Engineer: Which surface does this antibody Fv cover on its target, a DUF3297 family protein from Moritella?

Target: MNDTTSKPALPDHLSGNPRSPHHDEAVFQFDIGIMLNGKERFDVEEYCISEGWVKVPSHKALDRRGQPLMMTMKGKVEAFYK

Starting Fv: VH: QVQLVQSGAEVKKPGSSVKVSCKASGGRLILFLISWVRQAPGQGLEWMGWIFPILDKINYAQKFQGRVIITADESSNTAYMELNSLKSEDTAVYYCAKNANDQVVIDLEGYDVYPDIWGQGTMVTVSS VL: DIVLTQTPLSLPVSLGDQASISCRSSQSLLSSNGNTYLHWYLQKPGQSPKLLIYKASNRDSGVPDRFSGSGSGTDFTLKISRVEAEDLGVYFCSQFRGFGPQTFGAGTKLELK

Predicted starting complex, target first:
């Protein structure tokens, strides 16, 4: 039983927000891992490999709407299927 | 404009402790990397440590490891530096300073993490 | 640890002179992204240090164009094309690479002859 569907290539820019133009439902059928500077992160909501950043929510600060403040962390980004 | 206002001058005896405050206005302290730097009379600048509260990161200069405690309080928008077991060579002006980086954009290599706004300084005199 | 060595420690000048201050780093301050993480501060008598030049060659806002920074790697120079009275004080080079220790040079006192 080779029931594995061919996994689409992970895009350079990917957002977990369904309203984002960078959202891609096809890749979210699979578990995705993100490395920032060689260390896996589990809190990434958006990444861009070519520009070298991830967006992560803060655990310590809220934005003007009372939601976790989104931080941009710059570095070497790698995305992969688990 | 971001401003850093420090607590007033203190006179201390050897063996005691001092706690200097650094209150931020015009910005949220939790988003700043706050460095503590001292300057003995007639001498240069000596880094003591820094705190970056939003990342839960602290770094102490090896010389001060075990004697210095740097903290931040979000509710009062104030950072603190406490130096214990004071000696006469700890007589200095103590400065806090904030990094120049964007409050919501963090370069993990620290390229934009250099002091750009300094507090006015706090003179601490240690004499017997 | 990175050591910054400034020369000279004292630089006597007349107003209108050119001045040149050197800072040498024990390790390269050039990062993989091409930026150089050496900064210059001026501390006037009785004042806090003030940022003058960041990343080797970039003037901070409001810094006159008679100030220029140059160098990369380990050897850095701050030049003042025409010294004015307001330029007198102590100049420090500084480095801050990554989330590591900050380092300052010993300072160069720019003073009247």
């Amino acid at each position: 039983m080779n029931d594995t569907t061919s996994k689409p290539a992970l895009p350079d820019h990917l957002s977990g927000n369904p309203r984002s133009p960078h959202h891609d439902e096809a890749v979210f059928q699979f578990d995705i891992g993100i490395m920032l500077n060689g260390k896996e992160r589990f809190d990434v909501e958006e990444y861009c490999i070519s520009e070298g950043w991830v967006k992560v929510p803060s655990h310590k600060a809220l934005d003007r709407r009372g939601q976790p403040l989104m931080m941009t962390m710059k570095g070497k980004v790698e995305a992969f299927y688990k | 404009q971001v401003q850093l206002v420090q607590s007033g001058a203190e006179v201390k005896k050897p063996g005691s402790s001092v706690k200097v405050s650094c209150k931020a206005s015009g910005g949220r302290l939790i988003l700043f990397l706050i460095s503590w730097v001292r300057q003995a009379p007639g001498q240069g600048l000596e880094w003591m440590g820094w705190i970056f509260p939003i990342l839960d990161k602290i770094n102490y200069a090896q010389k001060f490891q075990g004697r210095v405690i740097i903290t931040a309080d979000e509710s009062s928008n104030t950072a603190y530096m406490e130096l214990n077991s004071l000696k006469s060579e700890d007589t200095a002006v103590y400065y806090c300073a904030k990094n120049a980086n964007d409050q919501v954009v963090i370069d993990l290599e620290g390229y934009d993490v250099y002091p750009d706004i300094w507090g006015q300084g706090t003179m601490v005199t240690v004499s017997s | 640890d990175i050591v910054l060595t400034q020369t000279p420690l004292s630089l006597p000048v007349s107003l209108g002179d050119q001045a040149s201050i050197s800072c040498r780093s024990s390790q390269s301050l050039l990062s993989s992204n091409g930026n150089t993480y050496l900064h210059w501060y001026l501390q006037k008598p009785g004042q806090s240090p003030k940022l003058l030049i960041y990343k080797a060659s970039n003037r901070d806002s409001g810094v006159p164009d008679r100030f220029s920074g140059s160098g990369s790697g380990t050897d850095f120079t701050l030049k003042i094309s025409r010294v004015e009275a307001e330029d007198l004080g102590v100049y420090f080079c500084s480095q801050f690479r990554g989330f590591g220790p900050q380092t300052f040079g010993a300072g160069t006192k720019l003073e009247l002859k």

Analyst: It covers a methionine-rich strand, M70 to K74, and the preceding loop around K60, L62 and L69. Heavy CDR-H3 pairs with the strand through backbone hydrogen bonds, while CDR-H1 and CDR-H2 reach the loop. All structures and binding effects here are computed, not measured. Numbering is sequential along each chain, and residues labelled heavy or light belong to the binder. Each trial is compared with the template, the best design so far.

Engineer: What does heavy I54D+V105D do?

Analyst: It ranks far worse. In the template, heavy I54 rests on target M71 and heavy V105 on target T72 and K74; the variant has no reliable placement. Aspartate is costly to strip of water, so it probably makes a poor substitute in these packing roles.

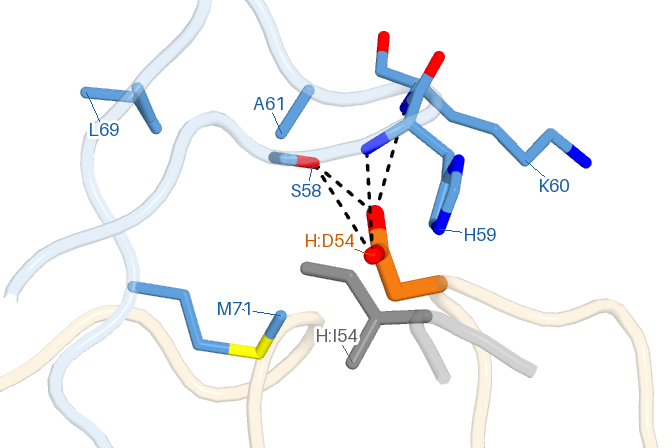
Heavy I54D near target K60 and M71, with the old side chain gray, the new one orange and target residues blue. Throughout, dashed lines are the polar contacts of just the one model drawn; the discussion ignores those that don't recur across predictions.

Engineer: And heavy L31I+V104L?

Analyst: Predicted affinity rises, and this becomes the template. Heavy L104 keeps valine's contact with target L69 and backbone bond to T72, and also reaches M71. Heavy I31 only grazes target L69, where leucine packs against it. The longer hydrophobic side chain at heavy 104 is the likelier benefit, though the mutations come together.

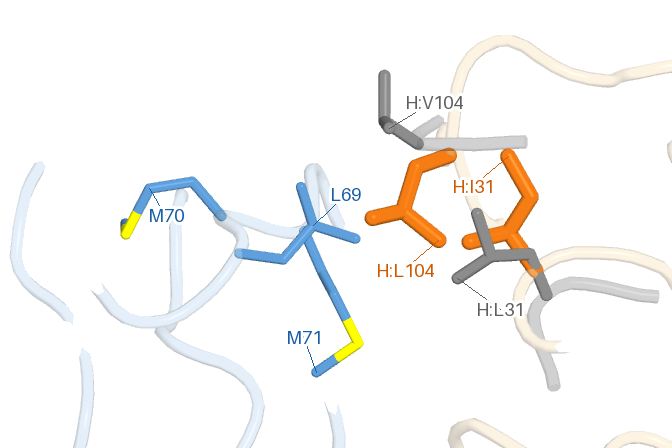
Heavy V104L and L31I beside target L69, M70 and M71.

Engineer: How does heavy P53R+K57E fare?

Analyst: It is predicted to bind worse. Heavy 53 just brushes target K60 as either proline or arginine, and heavy 57 makes no lasting contact either way. The contacts leave this loss unexplained.

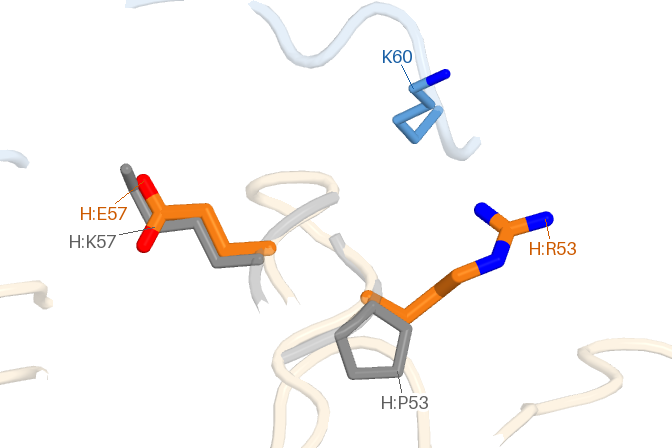
Heavy P53R and K57E with target K60.

Engineer: What about heavy I54E+I106V?

Analyst: Predicted affinity falls sharply. The template's heavy I54 lies against target S58 and M71, and heavy I106 covers M71 and M73 while its backbone bonds to T72 and K74. The variant cannot be placed with confidence. Adding charge and trimming a side chain over the same methionine patch may both hurt.

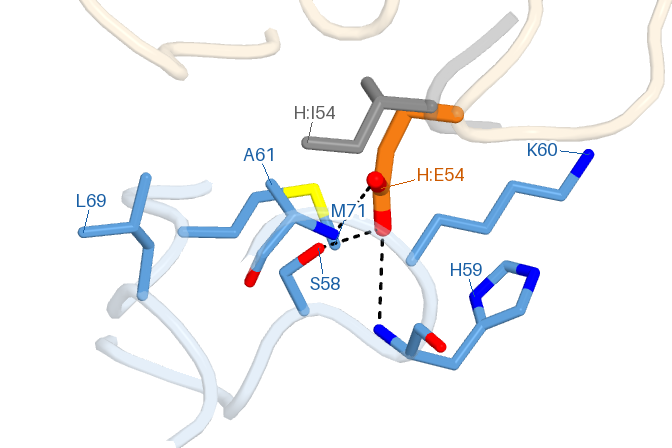
Heavy I54E near target S58, K60 and M71.

Engineer: What happens with heavy P53R+I106F+V113A?

Analyst: It ranks better, and all three mutations enter the template. Heavy F106 keeps isoleucine's partners, target M71 and M73, and the backbone bonds. An aromatic ring suits flexible, sulfur-bearing methionines and may cover them more fully. Heavy D107 also gains contact with target K74. Heavy 113 stays out of contact, and heavy R53 brings a like charge near target K60, hardly an obvious help. No mutation can be credited alone.

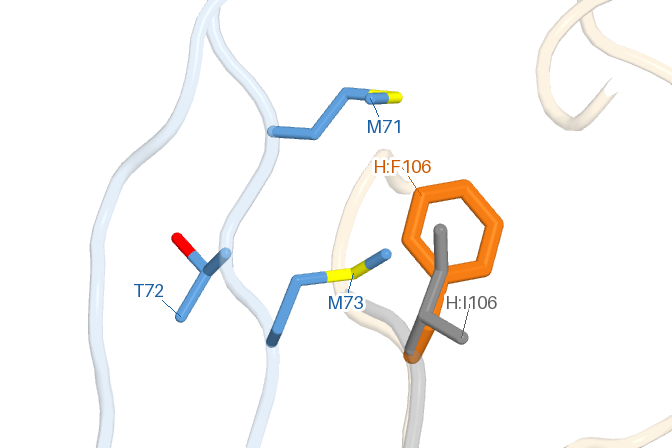
Heavy I106F against target M71, T72 and M73.

Engineer: How about heavy F106V with light L30V+G100S?

Analyst: That is a much poorer predicted binder. Heavy V106 retains the backbone bonds and target M73 but loses M71. Neither light position has a steady contact before or after, so the lost methionine coverage is the likeliest cause.

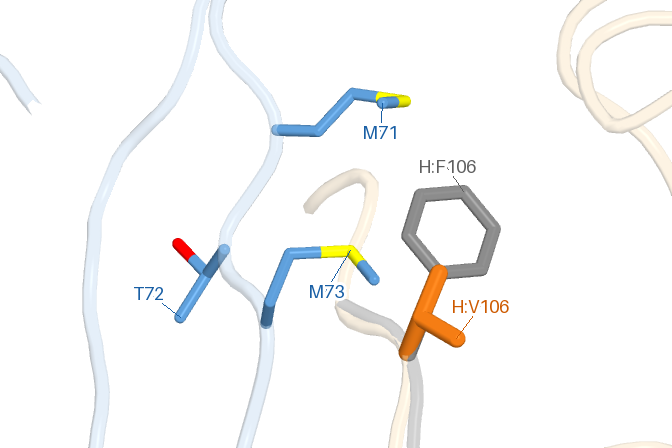
Heavy F106V beside target M71, T72 and M73.

Engineer: What comes of heavy R28W+F106Q?

Analyst: It is predicted to impair binding severely, and the modelled pose is uncertain. Heavy R28 hydrogen-bonds to the backbone of target L62 in the template, which a rigid tryptophan may not reproduce. Glutamine meanwhile replaces the ring over the methionines with a polar amide.

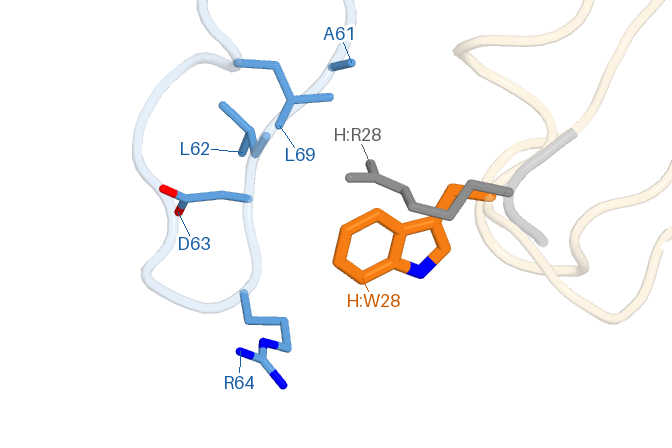
Heavy R28W near target A61, L62 and D63, with the variant laid onto the template's pose.

Engineer: And heavy L104H+V105W+F106W?

Analyst: It ranks much worse. These template residues lie along the target strand, touching L69 and M71 through K74, and no dependable pose emerges with the replacements. Three rings in a row may crowd the strand pairing, and histidine is more polar than leucine.

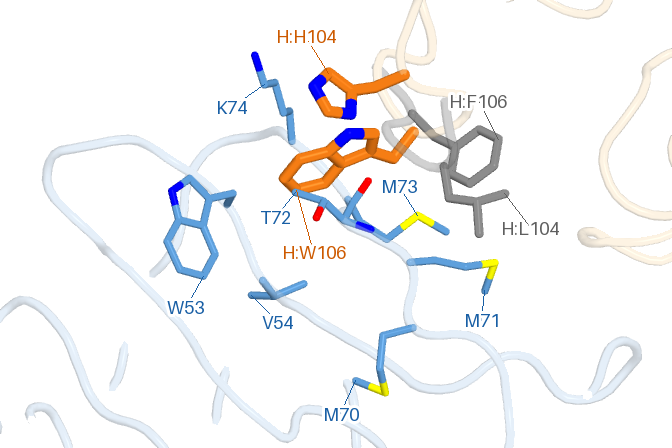
Heavy F106W and L104H along target M70 to K74, with the variant superposed on the template's pose.

Engineer: What is the result of heavy I30V+D56N+L104V?

Analyst: Predicted affinity drops steeply, with no trustworthy placement. In the template, heavy I30 leans on target K60 and A61, and heavy D56 forms a salt bridge with K60. Asparagine removes that charge, while the valines shorten side chains on the loop and at target L69 and M71. Individually modest changes may add up.

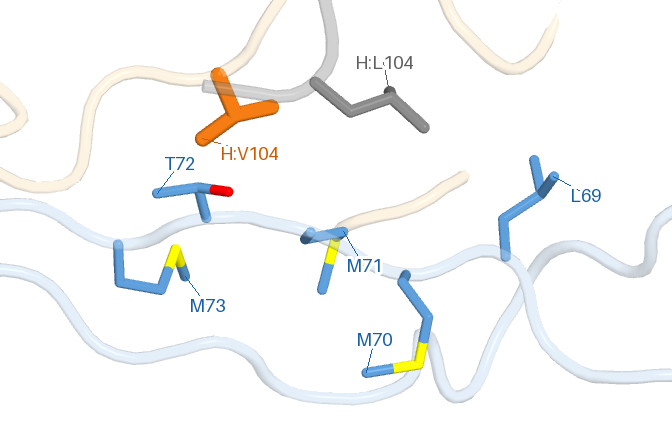
Heavy L104V near target L69 and M71, with the variant overlaid on the template's pose.

Engineer: What does heavy K57E+Q103E do?

Analyst: It ranks about the same, so the template stays. Neither position holds a steady contact before or after. Added negative charge apparently does little without a partner, even on a target with lysines nearby.

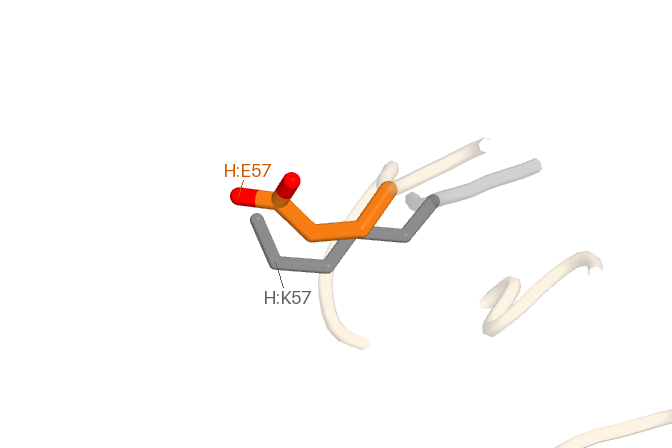
Heavy K57E, with no target residue close enough to be drawn.

Engineer: How does heavy I30Y+V105P+F106A turn out?

Analyst: It is predicted to bind far worse, and its position on the target is unresolved. Alanine removes the ring covering target M71 and M73. Proline, replacing the valine on target T72 and K74, may distort the paired backbone, and tyrosine may be too bulky beside K60 and A61.

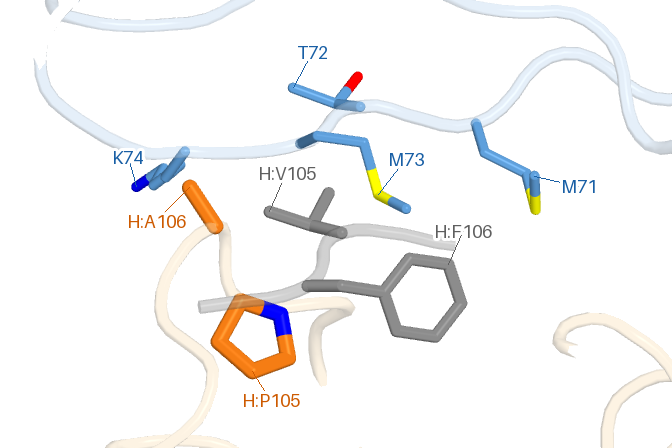
Heavy F106A and V105P along target M71 to K74, with the variant laid onto the template's pose.

Engineer: What about heavy D56Y+L104P+F106H?

Analyst: It ranks far below the template and lacks a convincing pose. Tyrosine cannot form the salt bridge to target K60. Proline has no amide hydrogen, a likely liability where heavy 104 pairs with target T72. Histidine keeps a ring at heavy 106, but a smaller, more polar one.

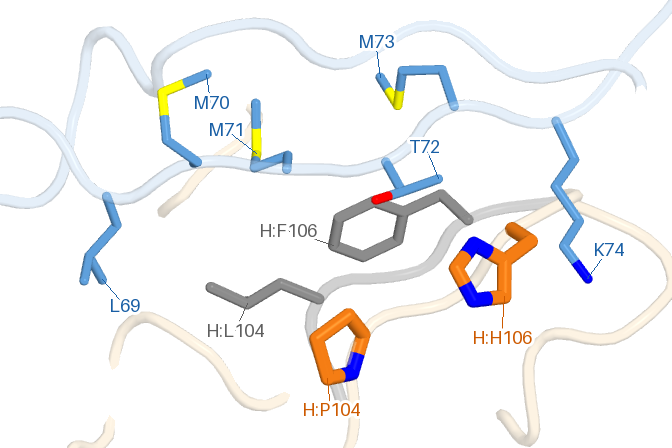
Heavy F106H and L104P near target L69 to K74, with the variant superposed on the template's pose.

Engineer: And heavy R28G+R53K+F106I?

Analyst: This is predicted to impair binding greatly. Heavy G28 loses the hydrogen bond to target L62, and heavy K53 only skims K60, so easing that charge encounter offers no rescue. Heavy I106 keeps the backbone bonds and target M73 but misses M71, which it does reach in earlier templates. Either lost contact could matter.

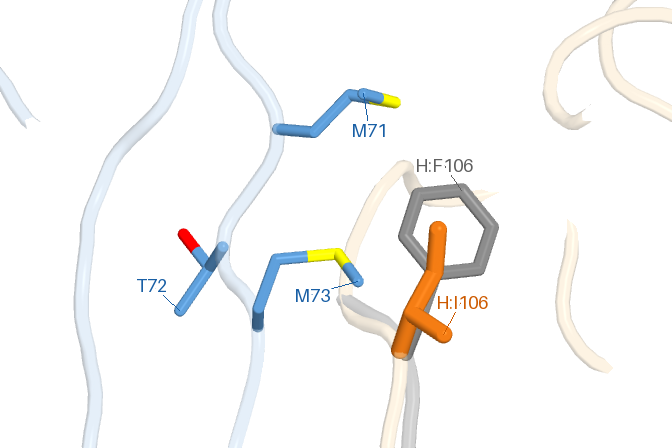
Heavy F106I beside target M71, T72 and M73.

Engineer: What happens with heavy I54P+L55M+V105P?

Analyst: Predicted affinity falls a long way. Heavy I54 and L55 both sit on target M71 in the template, with L55 also on M73, but the variant has no reliable arrangement. Methionine is a mild substitution, so I suspect the prolines, which could reshape both CDR-H2 and the segment along target T72 and K74.

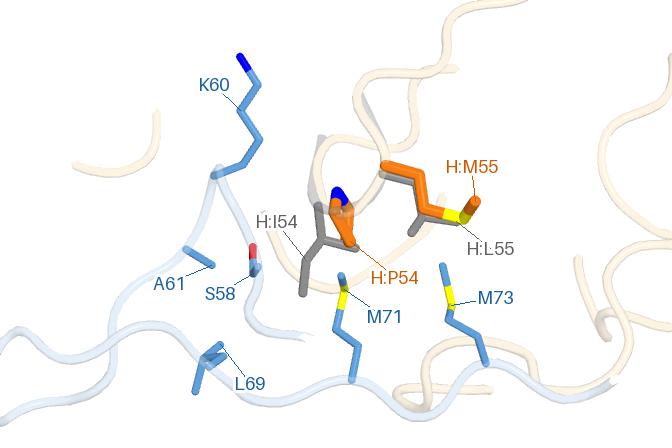
Heavy I54P and L55M near target S58, M71 and M73, with the variant overlaid on the template's pose.

Engineer: How does heavy I30D+L104W+D107E fare?

Analyst: It is a far poorer predicted binder, with too uncertain a pose to read new contacts. Aspartate gives up isoleucine's nonpolar packing on target K60 and A61. Tryptophan may overfill the space by L69 and M71, and glutamate lengthens the side chain touching K74. Their effects cannot be separated.

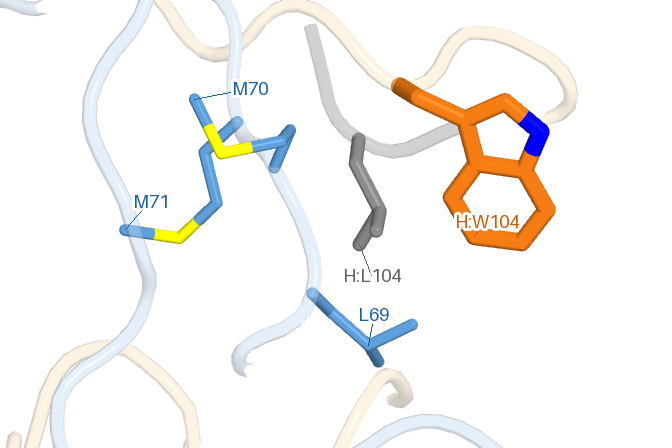
Heavy L104W near target L69, M70 and M71, with the variant laid onto the template's pose.

Engineer: What comes of heavy R53S+L104V+F106I?

Analyst: It ranks much worse. Heavy S53 removes the like charge and scarcely meets target K60, while heavy V104 keeps leucine's partners. Heavy I106 again holds the backbone bonds and target M73 but loses M71. That recurring loss suggests strand pairing needs good side-chain coverage too.

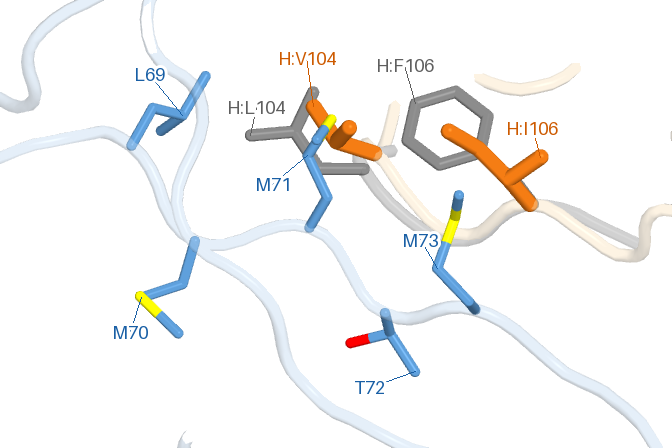
Heavy F106I and L104V along target L69 to M73.

Engineer: And heavy N99G+L108R+P115A?

Analyst: It is predicted to improve binding and becomes the template. Heavy L108 has by now no steady contact, despite touching the target in the starting design, whereas R108 packs against target N37. A long, polar-tipped side chain plausibly suits that loop. Heavy 99 and 115 remain out of contact but could alter the shape of CDR-H3, so the credit is uncertain.

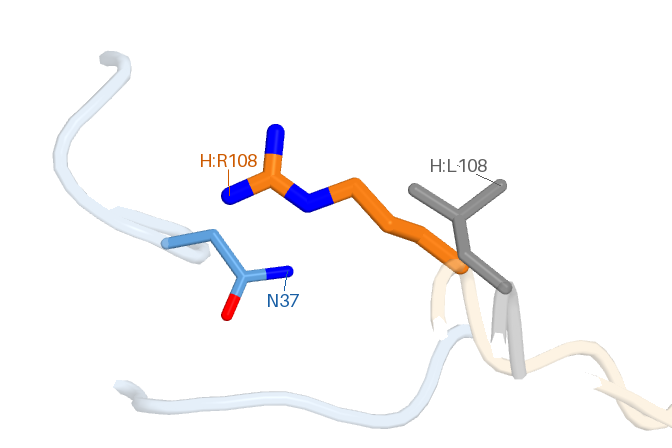
Heavy L108R beside target N37.

Engineer: What does heavy L55F+F106T do?

Analyst: It is predicted to bind much worse and cannot be positioned confidently. The template's heavy L55 and F106 share target M71. Threonine is small and polar for that patch, and a ring at heavy 55 evidently does not compensate in this combination.

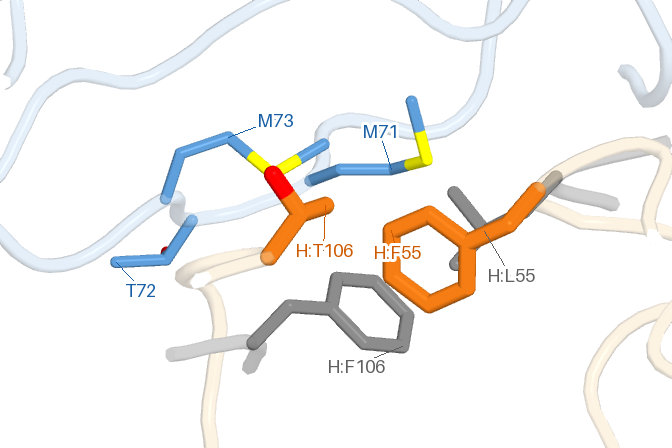
Heavy F106T and L55F near target M71, T72 and M73, with the variant superposed on the template's pose.

Engineer: Which design comes out best overall?

Analyst: The one carrying heavy L31I+P53R+N99G+V104L+I106F+L108R+V113A+P115A, with the light chain unchanged. It ranks far better than the start, and its predicted interface is confident.

Final Fv: VH: QVQLVQSGAEVKKPGSSVKVSCKASGGRLIIFLISWVRQAPGQGLEWMGWIFRILDKINYAQKFQGRVIITADESSNTAYMELNSLKSEDTAVYYCAKGANDQLVFDREGYDAYADIWGQGTMVTVSS VL: DIVLTQTPLSLPVSLGDQASISCRSSQSLLSSNGNTYLHWYLQKPGQSPKLLIYKASNRDSGVPDRFSGSGSGTDFTLKISRVEAEDLGVYFCSQFRGFGPQTFGAGTKLELK

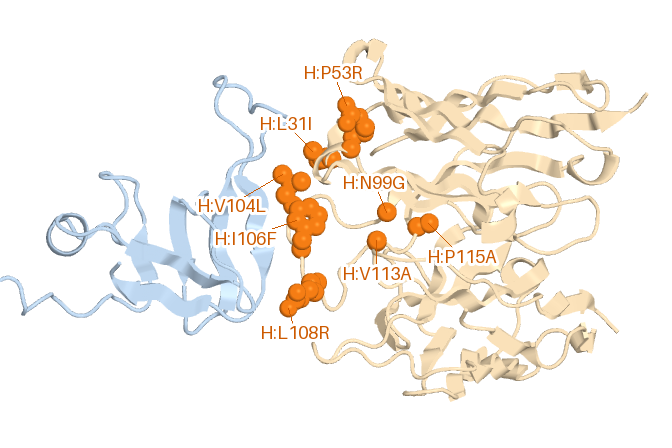
The whole final complex, with the target pale blue, the binder pale orange and side chains that differ from the start as orange spheres.

Engineer: So what does this target want from a binder?

Analyst: The predictions favor CDR-H3 backbone pairing with target T72 and K74, backed by hydrophobic coverage of L69, M71 and M73. That means leucine at heavy 104, valine at 105 and phenylalanine at 106, with isoleucine and leucine at heavy 54 and 55 closing over target M71.

Around that core, the best design has heavy I30 and an acidic D56 on target K60, heavy R28 bonding to the L62 backbone, heavy D107 on K74 and heavy R108 on N37.

The predictions disfavor acids at heavy 54, smaller or polar residues at heavy 106, and prolines or tryptophans along the paired segment. Every trial combines mutations, so these preferences are inferred from patterns rather than isolated effects.